Student: The target is a TfoX N-terminal domain-containing protein: MHSDPGLVARVRDHIGRTRGVSEKVMFGGVAFFLDGNIVAGVWHEDLIARLGPAAADALDEPHVRPFDITGRPMTNWVMVDPDGIDTQRQLADWLGRALAFVGTLPAKPLKPRRS

The starting minibinder is: SDEAEELIEELYLQVMFARGSSNIKDKKELLKVLEDYLKETDDPEVRKEIKKLIKLLKKHMKKEEENQ

Here is the predicted structure of the unmutated complex.
Amino acid sequence: MHSDPGLVARVRDHIGRTRGVSEKVMFGGVAFFLDGNIVAGVWHEDLIARLGPAAADALDEPHVRPFDITGRPMTNWVMVDPDGIDTQRQLADWLGRALAFVGTLPAKPLKPRRS
Amino acid sequence: SDEAEELIEELYLQVMFARGSSNIKDKKELLKVLEDYLKETDDPEVRKEIKKLIKLLKKHMKKEEENQ
């Protein structure tokens, strides 16, 4: 497993009962969705947070890194180190920011089943 | 389009997870998923990004084989 199960459980505890939030295991990692839009993920002990345009300013905060996948900058996203999510208040703050942004996006329909 | 961008973001996240996996089945399953998406989409930008991800995943898998 590539997502720390302790951090996954903490994220689930904070947002898993929010209406429209779902959790998906994706190839050994864990991502969370709000109404079909990815809102957060867990990679090892790091939080991946989708902040939209606010991500640029968040990079000036301590323990925050650019989220870059193989040279593709994910400019609306950040990674937050364990020291930035050590307390429940820190984690709740990052998740709250991500939910606030993703909640402004149009809900995505459930994927159509093709048969 | 917004749908195309969302698909690309999801696929990038899946590639990151698969690259971190020690299970070769995860990598091979994702490679098949990417190849299937490439066959099903006509959008040139989506096709470009999927081809890039396929190359990156294959390169990663080959590097792991050499380090065995």

All structures and changes in binding discussed here are computed predictions, not measurements.

What happens with Glu6Asn, Ala18Pro and Glu49Gly together in the binder?

Tutor: They are predicted to impair binding, and the model cannot place this candidate reliably. Binder Glu6 and Glu49 had salt bridges to target Arg50 and Arg72, respectively, which neutral replacements cannot make. Proline may also distort the first helix. The three effects cannot be separated, and the starting design remains the parent sequence.

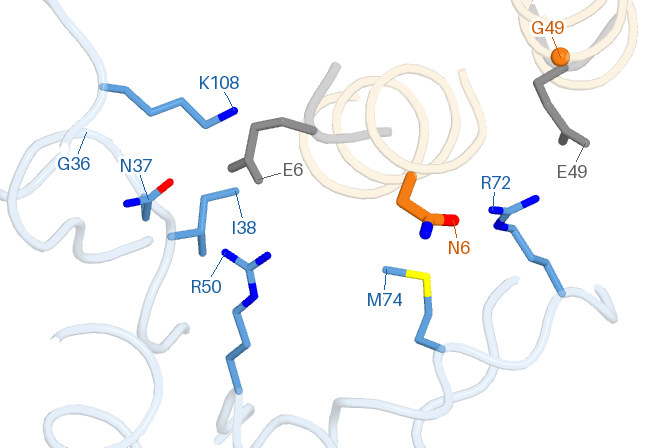
Glu6Asn and Glu49Gly overlaid on the parent's pose near target Arg50 and Arg72, with old side chains gray, new ones orange and target residues blue. In every panel, a dashed line is a polar contact in that particular model; some don't hold up in repeat predictions, and the text doesn't count them.

Student: What about Glu29Leu, in the second helix?

Tutor: Predicted binding is essentially unchanged. Leucine rests against target Phe27 just as glutamate did, suggesting that this contact needs no charge. A few contacts appear elsewhere without a net benefit, so Glu29 stays.

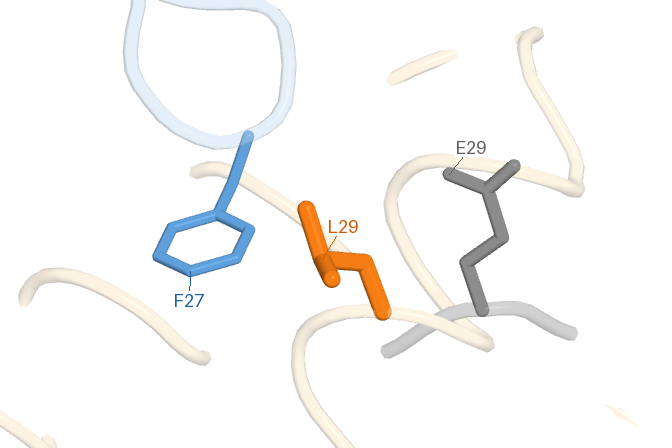
Glu29Leu beside target Phe27.

Student: And Glu6Lys?

Tutor: This candidate is less likely to bind, by the model, and has no dependable pose. A positive side chain replaces the acid that paired with target Arg50, probably turning attraction into repulsion. We keep Glu6.

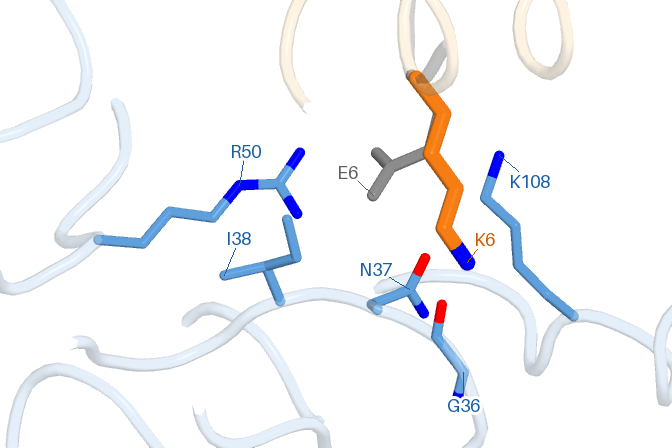
Glu6Lys overlaid on the parent's pose near target Arg50 and Lys108.

Student: How does Arg19Met fare?

Tutor: It is predicted to improve binding and joins the parent sequence. Both side chains only graze target Thr70, but binder Tyr12 gains contact with target Met74, and binder Phe17 with target Phe27. Removing a positive charge may help the first helix settle, though the local contacts do not explain the gain.

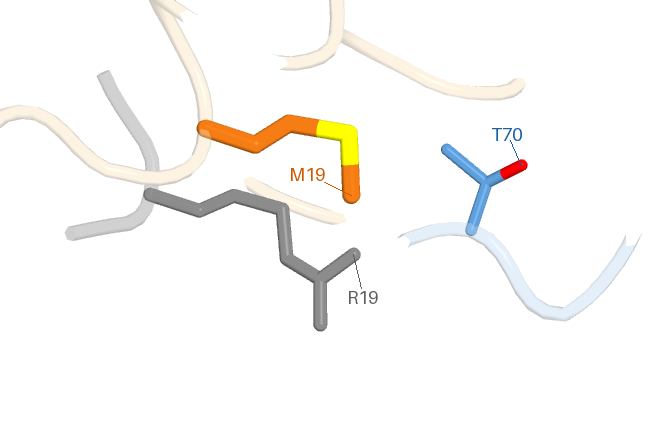
Arg19Met next to target Thr70.

Student: Suppose we combine Ser21Ala, Tyr37Lys and Glu49Ser.

Tutor: The model makes binding far less likely and finds no convincing arrangement. In the parent sequence, binder Ser21, in a loop, brushes target His2 and Phe27, and binder Glu49 is only just in reach of target Arg72. Binder Tyr37 leans on target Lys111, where a lysine might be repelled. No single cause is established, and none of the three is kept.

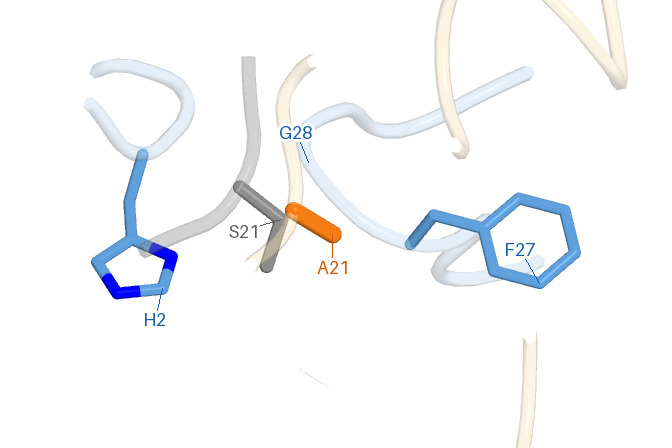
Ser21Ala near target His2, Phe27 and Gly28.

Student: What do Glu9Met, Gly20Val and Asp26Ser do?

Tutor: Together they are predicted to impair binding severely, leaving the pose uncertain. Binder Glu9 had hydrogen bonds to target Asn76 and Trp77, which methionine is poorly suited to replace. Valine adds bulk where binder Gly20 skimmed target His2 and Trp43, and serine shortens binder residue 26 beside target Phe27. Any of these could contribute, and all are dropped.

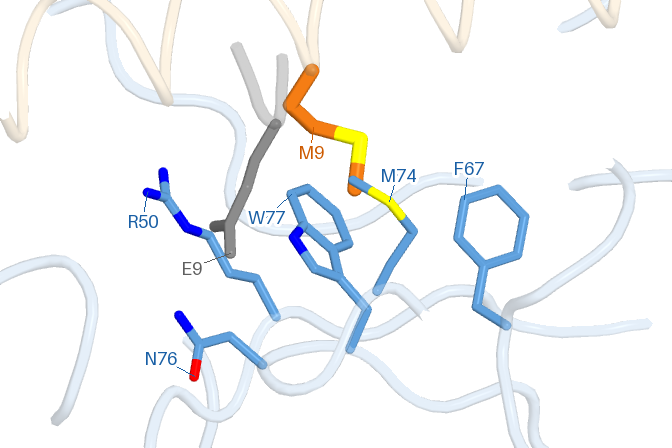
Glu9Met among target Met74, Asn76 and Trp77.

Student: And Asp2Glu with Glu10Ala and Leu56Ala?

Tutor: By the model, this candidate is much less likely to bind, and its placement is unreliable. Binder Asp2 had no lasting contact. Binder Glu10, however, lay against target Ile38 and paired with target Lys108, while binder Leu56 touched target Thr70. The two truncations are plausible but unproven causes. The parent sequence stands.

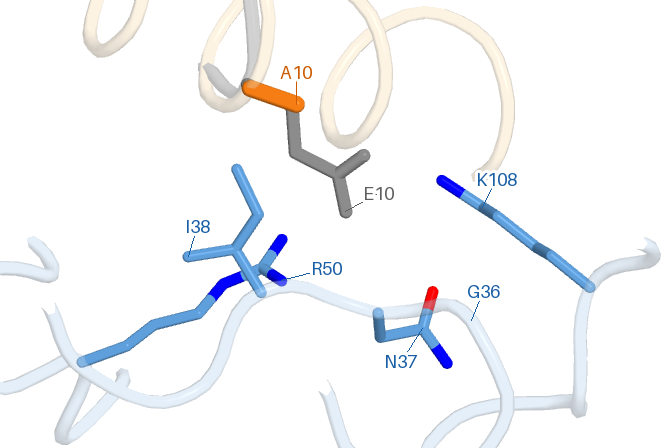
Glu10Ala overlaid on the parent's pose near target Ile38 and Lys108.

Student: What does Phe17Met do by itself?

Tutor: It is predicted to impair binding sharply, with no trustworthy pose. The binder's Phe17 ring nestled among target His2, Met26, Phe27, Gly29, Val30, Trp43 and Ile48. A slimmer, flexible methionine may fill this largely hydrophobic pocket poorly in this parent sequence, so Phe17 is retained.

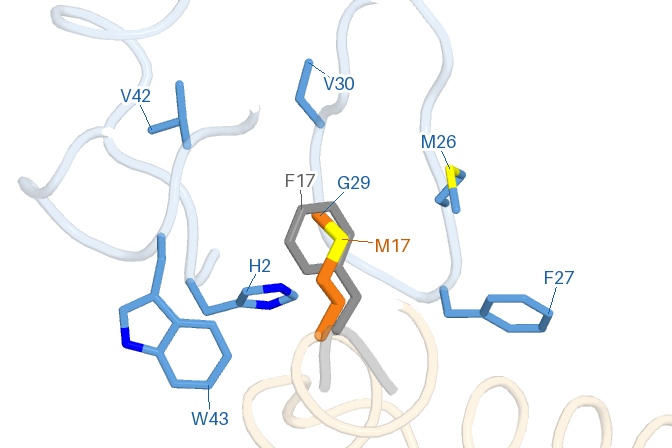
Phe17Met amid target Met26, Phe27, Val30 and Trp43.

Student: How about Asp26Val?

Tutor: Binding becomes less likely in the model. Valine still meets target Phe27, and some contacts are added elsewhere, so the contacts offer no explanation. Its branching near the backbone may suit the second helix poorly. Asp26 stays.

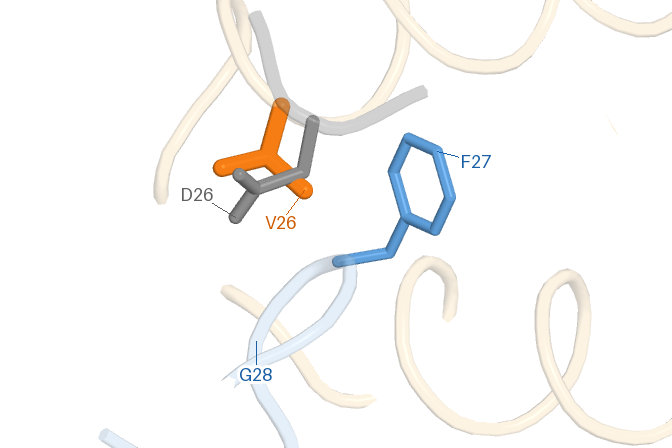
Asp26Val near target Phe27 and Gly28.

Student: What comes of Met16Ala?

Tutor: The model predicts improved binding, and Ala16 enters the parent sequence. Alanine keeps methionine's contacts with target Phe67 and Ile69, and its backbone now hydrogen-bonds to target Trp43. Binder Tyr12 and Val15 also reach target Thr70, and binder Glu6 meets target Lys108. The smaller side chain probably lets the first helix sit closer.

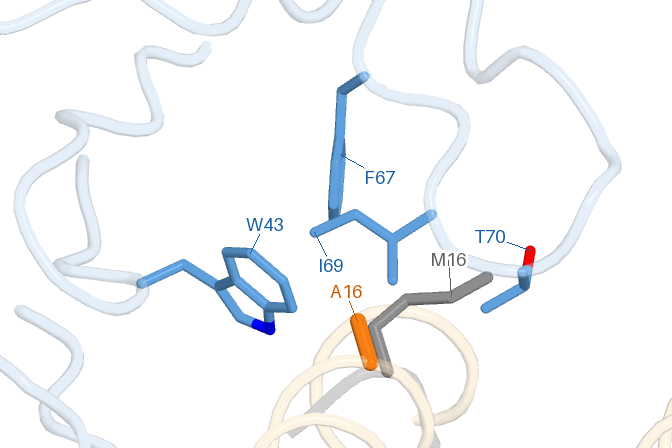
Met16Ala beside target Trp43, Phe67 and Ile69.

Student: And Phe17Met on this parent sequence?

Tutor: Now it leaves predicted binding about level. Methionine keeps the backbone hydrogen bond to target His2 and touches target Met26 and Gly29, but gives up the ring's contacts with target Phe27, Val30, Ala31 and Trp43. Only Met16Ala distinguishes this candidate from the earlier one, so a better seated helix may depend less on the ring. With no gain, it is not adopted.

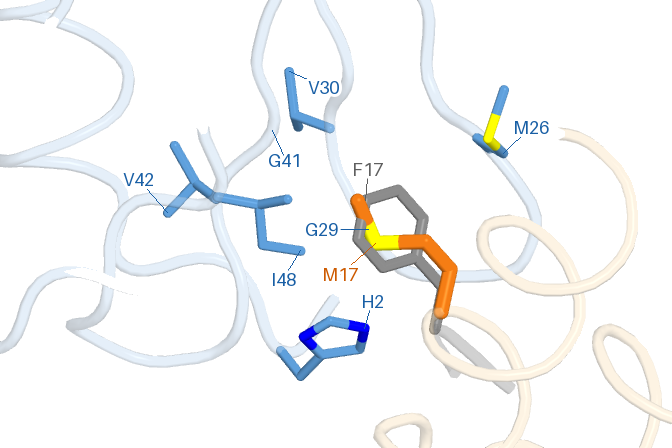
Phe17Met near target His2, Met26 and Gly29.

Student: What about Phe17Tyr?

Tutor: That is predicted to impair binding. Tyrosine keeps most ring contacts and adds hydrogen bonds to the target backbone at Val30 and Val42. However, the backbone hydrogen bonds from binder Ala16 to target Trp43 and from binder Ala18 to target Phe27 disappear. Accommodating the hydroxyl may shift the helix, so phenylalanine remains.

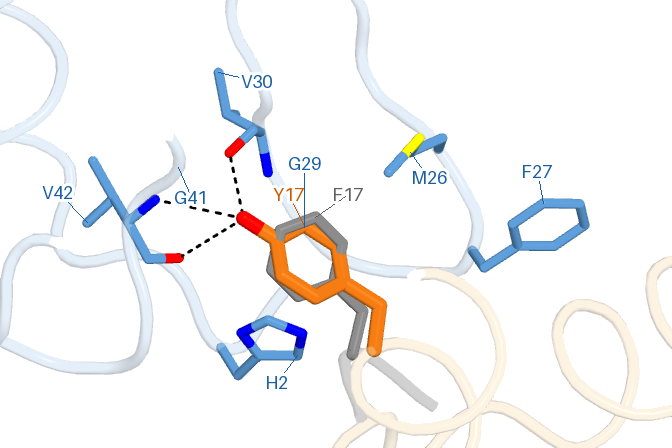
Phe17Tyr among target Phe27, Val30 and Val42.

Student: What happens with Glu49Gly alone?

Tutor: The model sees little change in binding. Glycine, in the third helix, loses the salt bridge to target Arg72, and binder Lys52 comes near that like charge. The bridge seems dispensable here, but removing it gains nothing, so Glu49 stays.

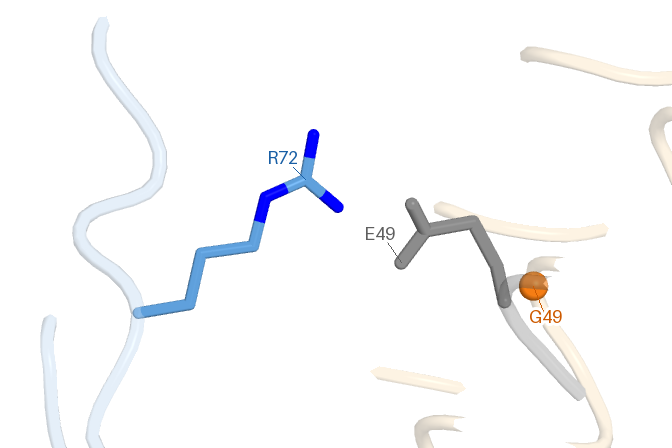
Glu49Gly near target Arg72.

Student: And Ser21Leu?

Tutor: This candidate is far less likely to bind, by the model. Serine only brushed target His2 and Phe27, whereas leucine presses against target His2 and Gly28. Binder Phe17 loses its backbone hydrogen bond to target His2, and binder Leu13 and Val15 lose touch with target Met26 and Thr70, respectively. Bulk in this loop may lever the helix out of place. We keep serine.

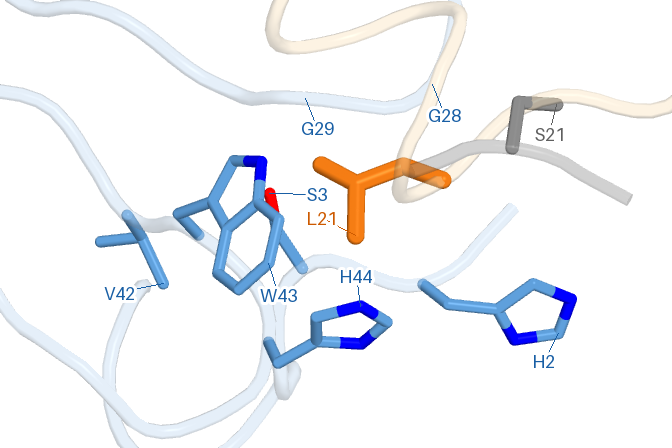
Ser21Leu beside target His2 and Gly28.

Student: How do Phe17Met, Asp26Leu and Glu35Lys fare together?

Tutor: They are predicted to improve binding, and all three are carried forward. Binder Met17 touches target Met26, Phe27 and Gly29, a smaller patch than the ring covered, and keeps its backbone bond to target His2. Binder Leu26 gives target Phe27 a hydrophobic partner in place of an acid. Binder residue 35 makes no lasting contact before or after, while binder Lys52 and Leu56 now lie against target Arg72. Since Phe17Met alone was neutral on the same parent sequence, the gain probably involves one or both of the others.

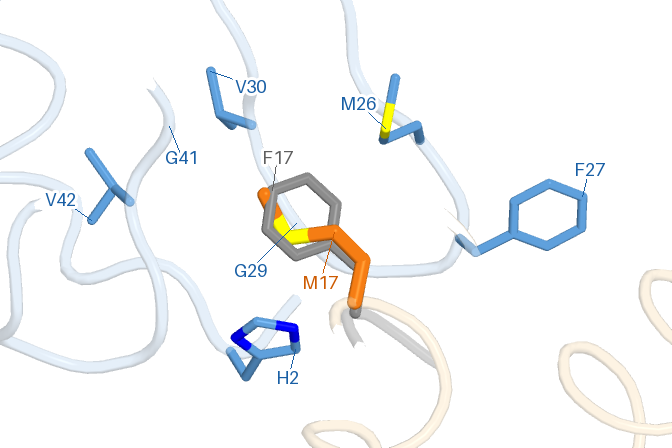
Phe17Met near target His2, Met26, Phe27 and Gly29.

Student: What does Tyr37Thr do?

Tutor: Predicted binding hardly moves. Tyrosine only grazed target Lys111, and threonine makes no lasting contact. Binder Lys52 and Leu56 also stop resting on target Arg72, suggesting that these contacts are peripheral. The substitution is not kept.

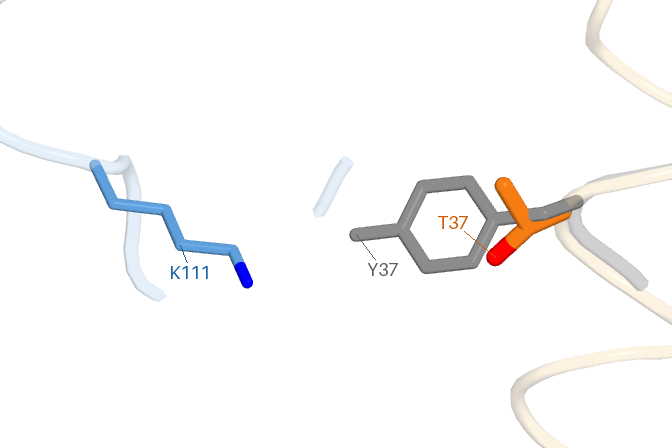
Tyr37Thr near target Lys111.

Student: And Glu3Tyr, Glu9Gln and Tyr12Phe?

Tutor: The combination is predicted to impair binding greatly. Binder Tyr3 makes new contacts with target Lys108 and Pro112. Binder Gln9 keeps the hydrogen bond to target Trp77 and touches target Arg50, and binder Phe12 still meets target Thr70 and Met74. Yet binder Glu6 loses its hydrogen bond to the backbone of target Ile38, and binder Ala16 its bond to target Trp43. Removing two acids near a basic surface may unsettle the helix, but no substitution is isolated. All are discarded.

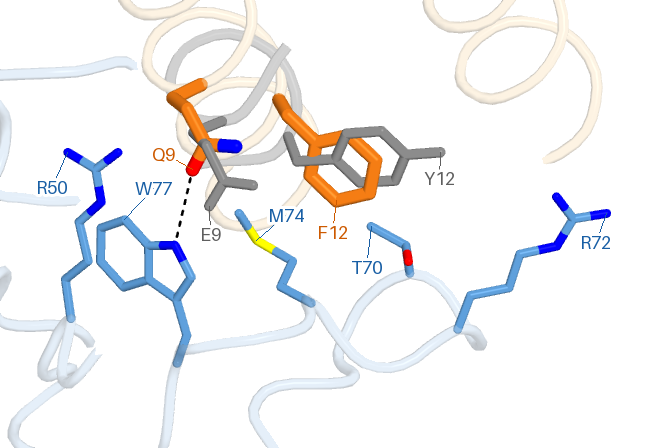
Glu9Gln and Tyr12Phe near target Arg50, Thr70, Met74 and Trp77.

Student: What about Glu6Asp, Leu30Met and Lys52Tyr?

Tutor: This candidate is about as likely to bind as the parent sequence, by the model. Binder Asp6 loses the bond to target Ile38 but forms salt bridges with target Arg50 and Lys108. Binder Met30 rests on target Phe27 as leucine did. Binder Tyr52 removes a like charge beside target Arg72 and hydrogen-bonds to the backbone of target Thr70, while binder Met19 loses target Ile69 and Thr70. Gains and losses may cancel, and the parent sequence is unchanged.

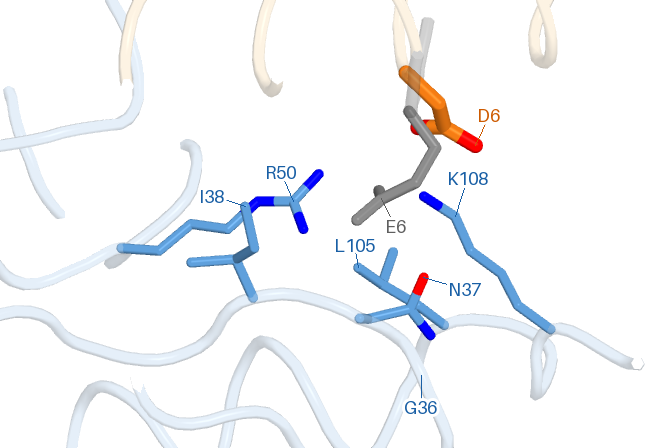
Glu6Asp between target Arg50 and Lys108.

Student: Which design is best overall?

Tutor: The one carrying Met16Ala, Phe17Met, Arg19Met, Asp26Leu and Glu35Lys. It is far more likely to bind than the starting design, by the model, and its interface is predicted with confidence.

Its sequence is: SDEAEELIEELYLQVAMAMGSSNIKLKKELLKVLKDYLKETDDPEVRKEIKKLIKLLKKHMKKEEENQ

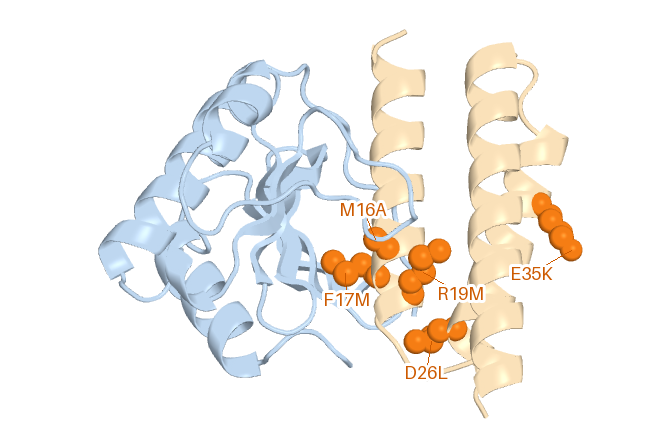
The final complex, with the target pale blue, the binder pale orange and side chains that differ from the start as orange spheres.

Student: So what does this target want from a binder?

Tutor: The predictions favor a closely seated first helix. At one end, an acid at binder position 6 faces target Arg50 and Lys108. Binder Glu9 bonds to target Trp77 and binder Glu10 lies against target Ile38. Both seem worth keeping, though they were changed only in combinations.

In the middle, binder Tyr12, Leu13, Val15 and Met19 cover a largely nonpolar surface that includes target Met26, Ile38, Phe67, Ile69, Thr70 and Met74. Small alanine is favored at binder position 16. Position 17 suits phenylalanine, or methionine once Ala16 is present. From the second helix, binder Leu26, Glu29 and Leu30 surround target Phe27, while binder positions 37 and 49 appear more forgiving.

The predictions argue against lysine at binder position 6, tyrosine at 17, a bulky leucine at 21 and valine at 26. They also suggest that new contacts are worth little if they cost the first helix its backbone hydrogen bonds to the target.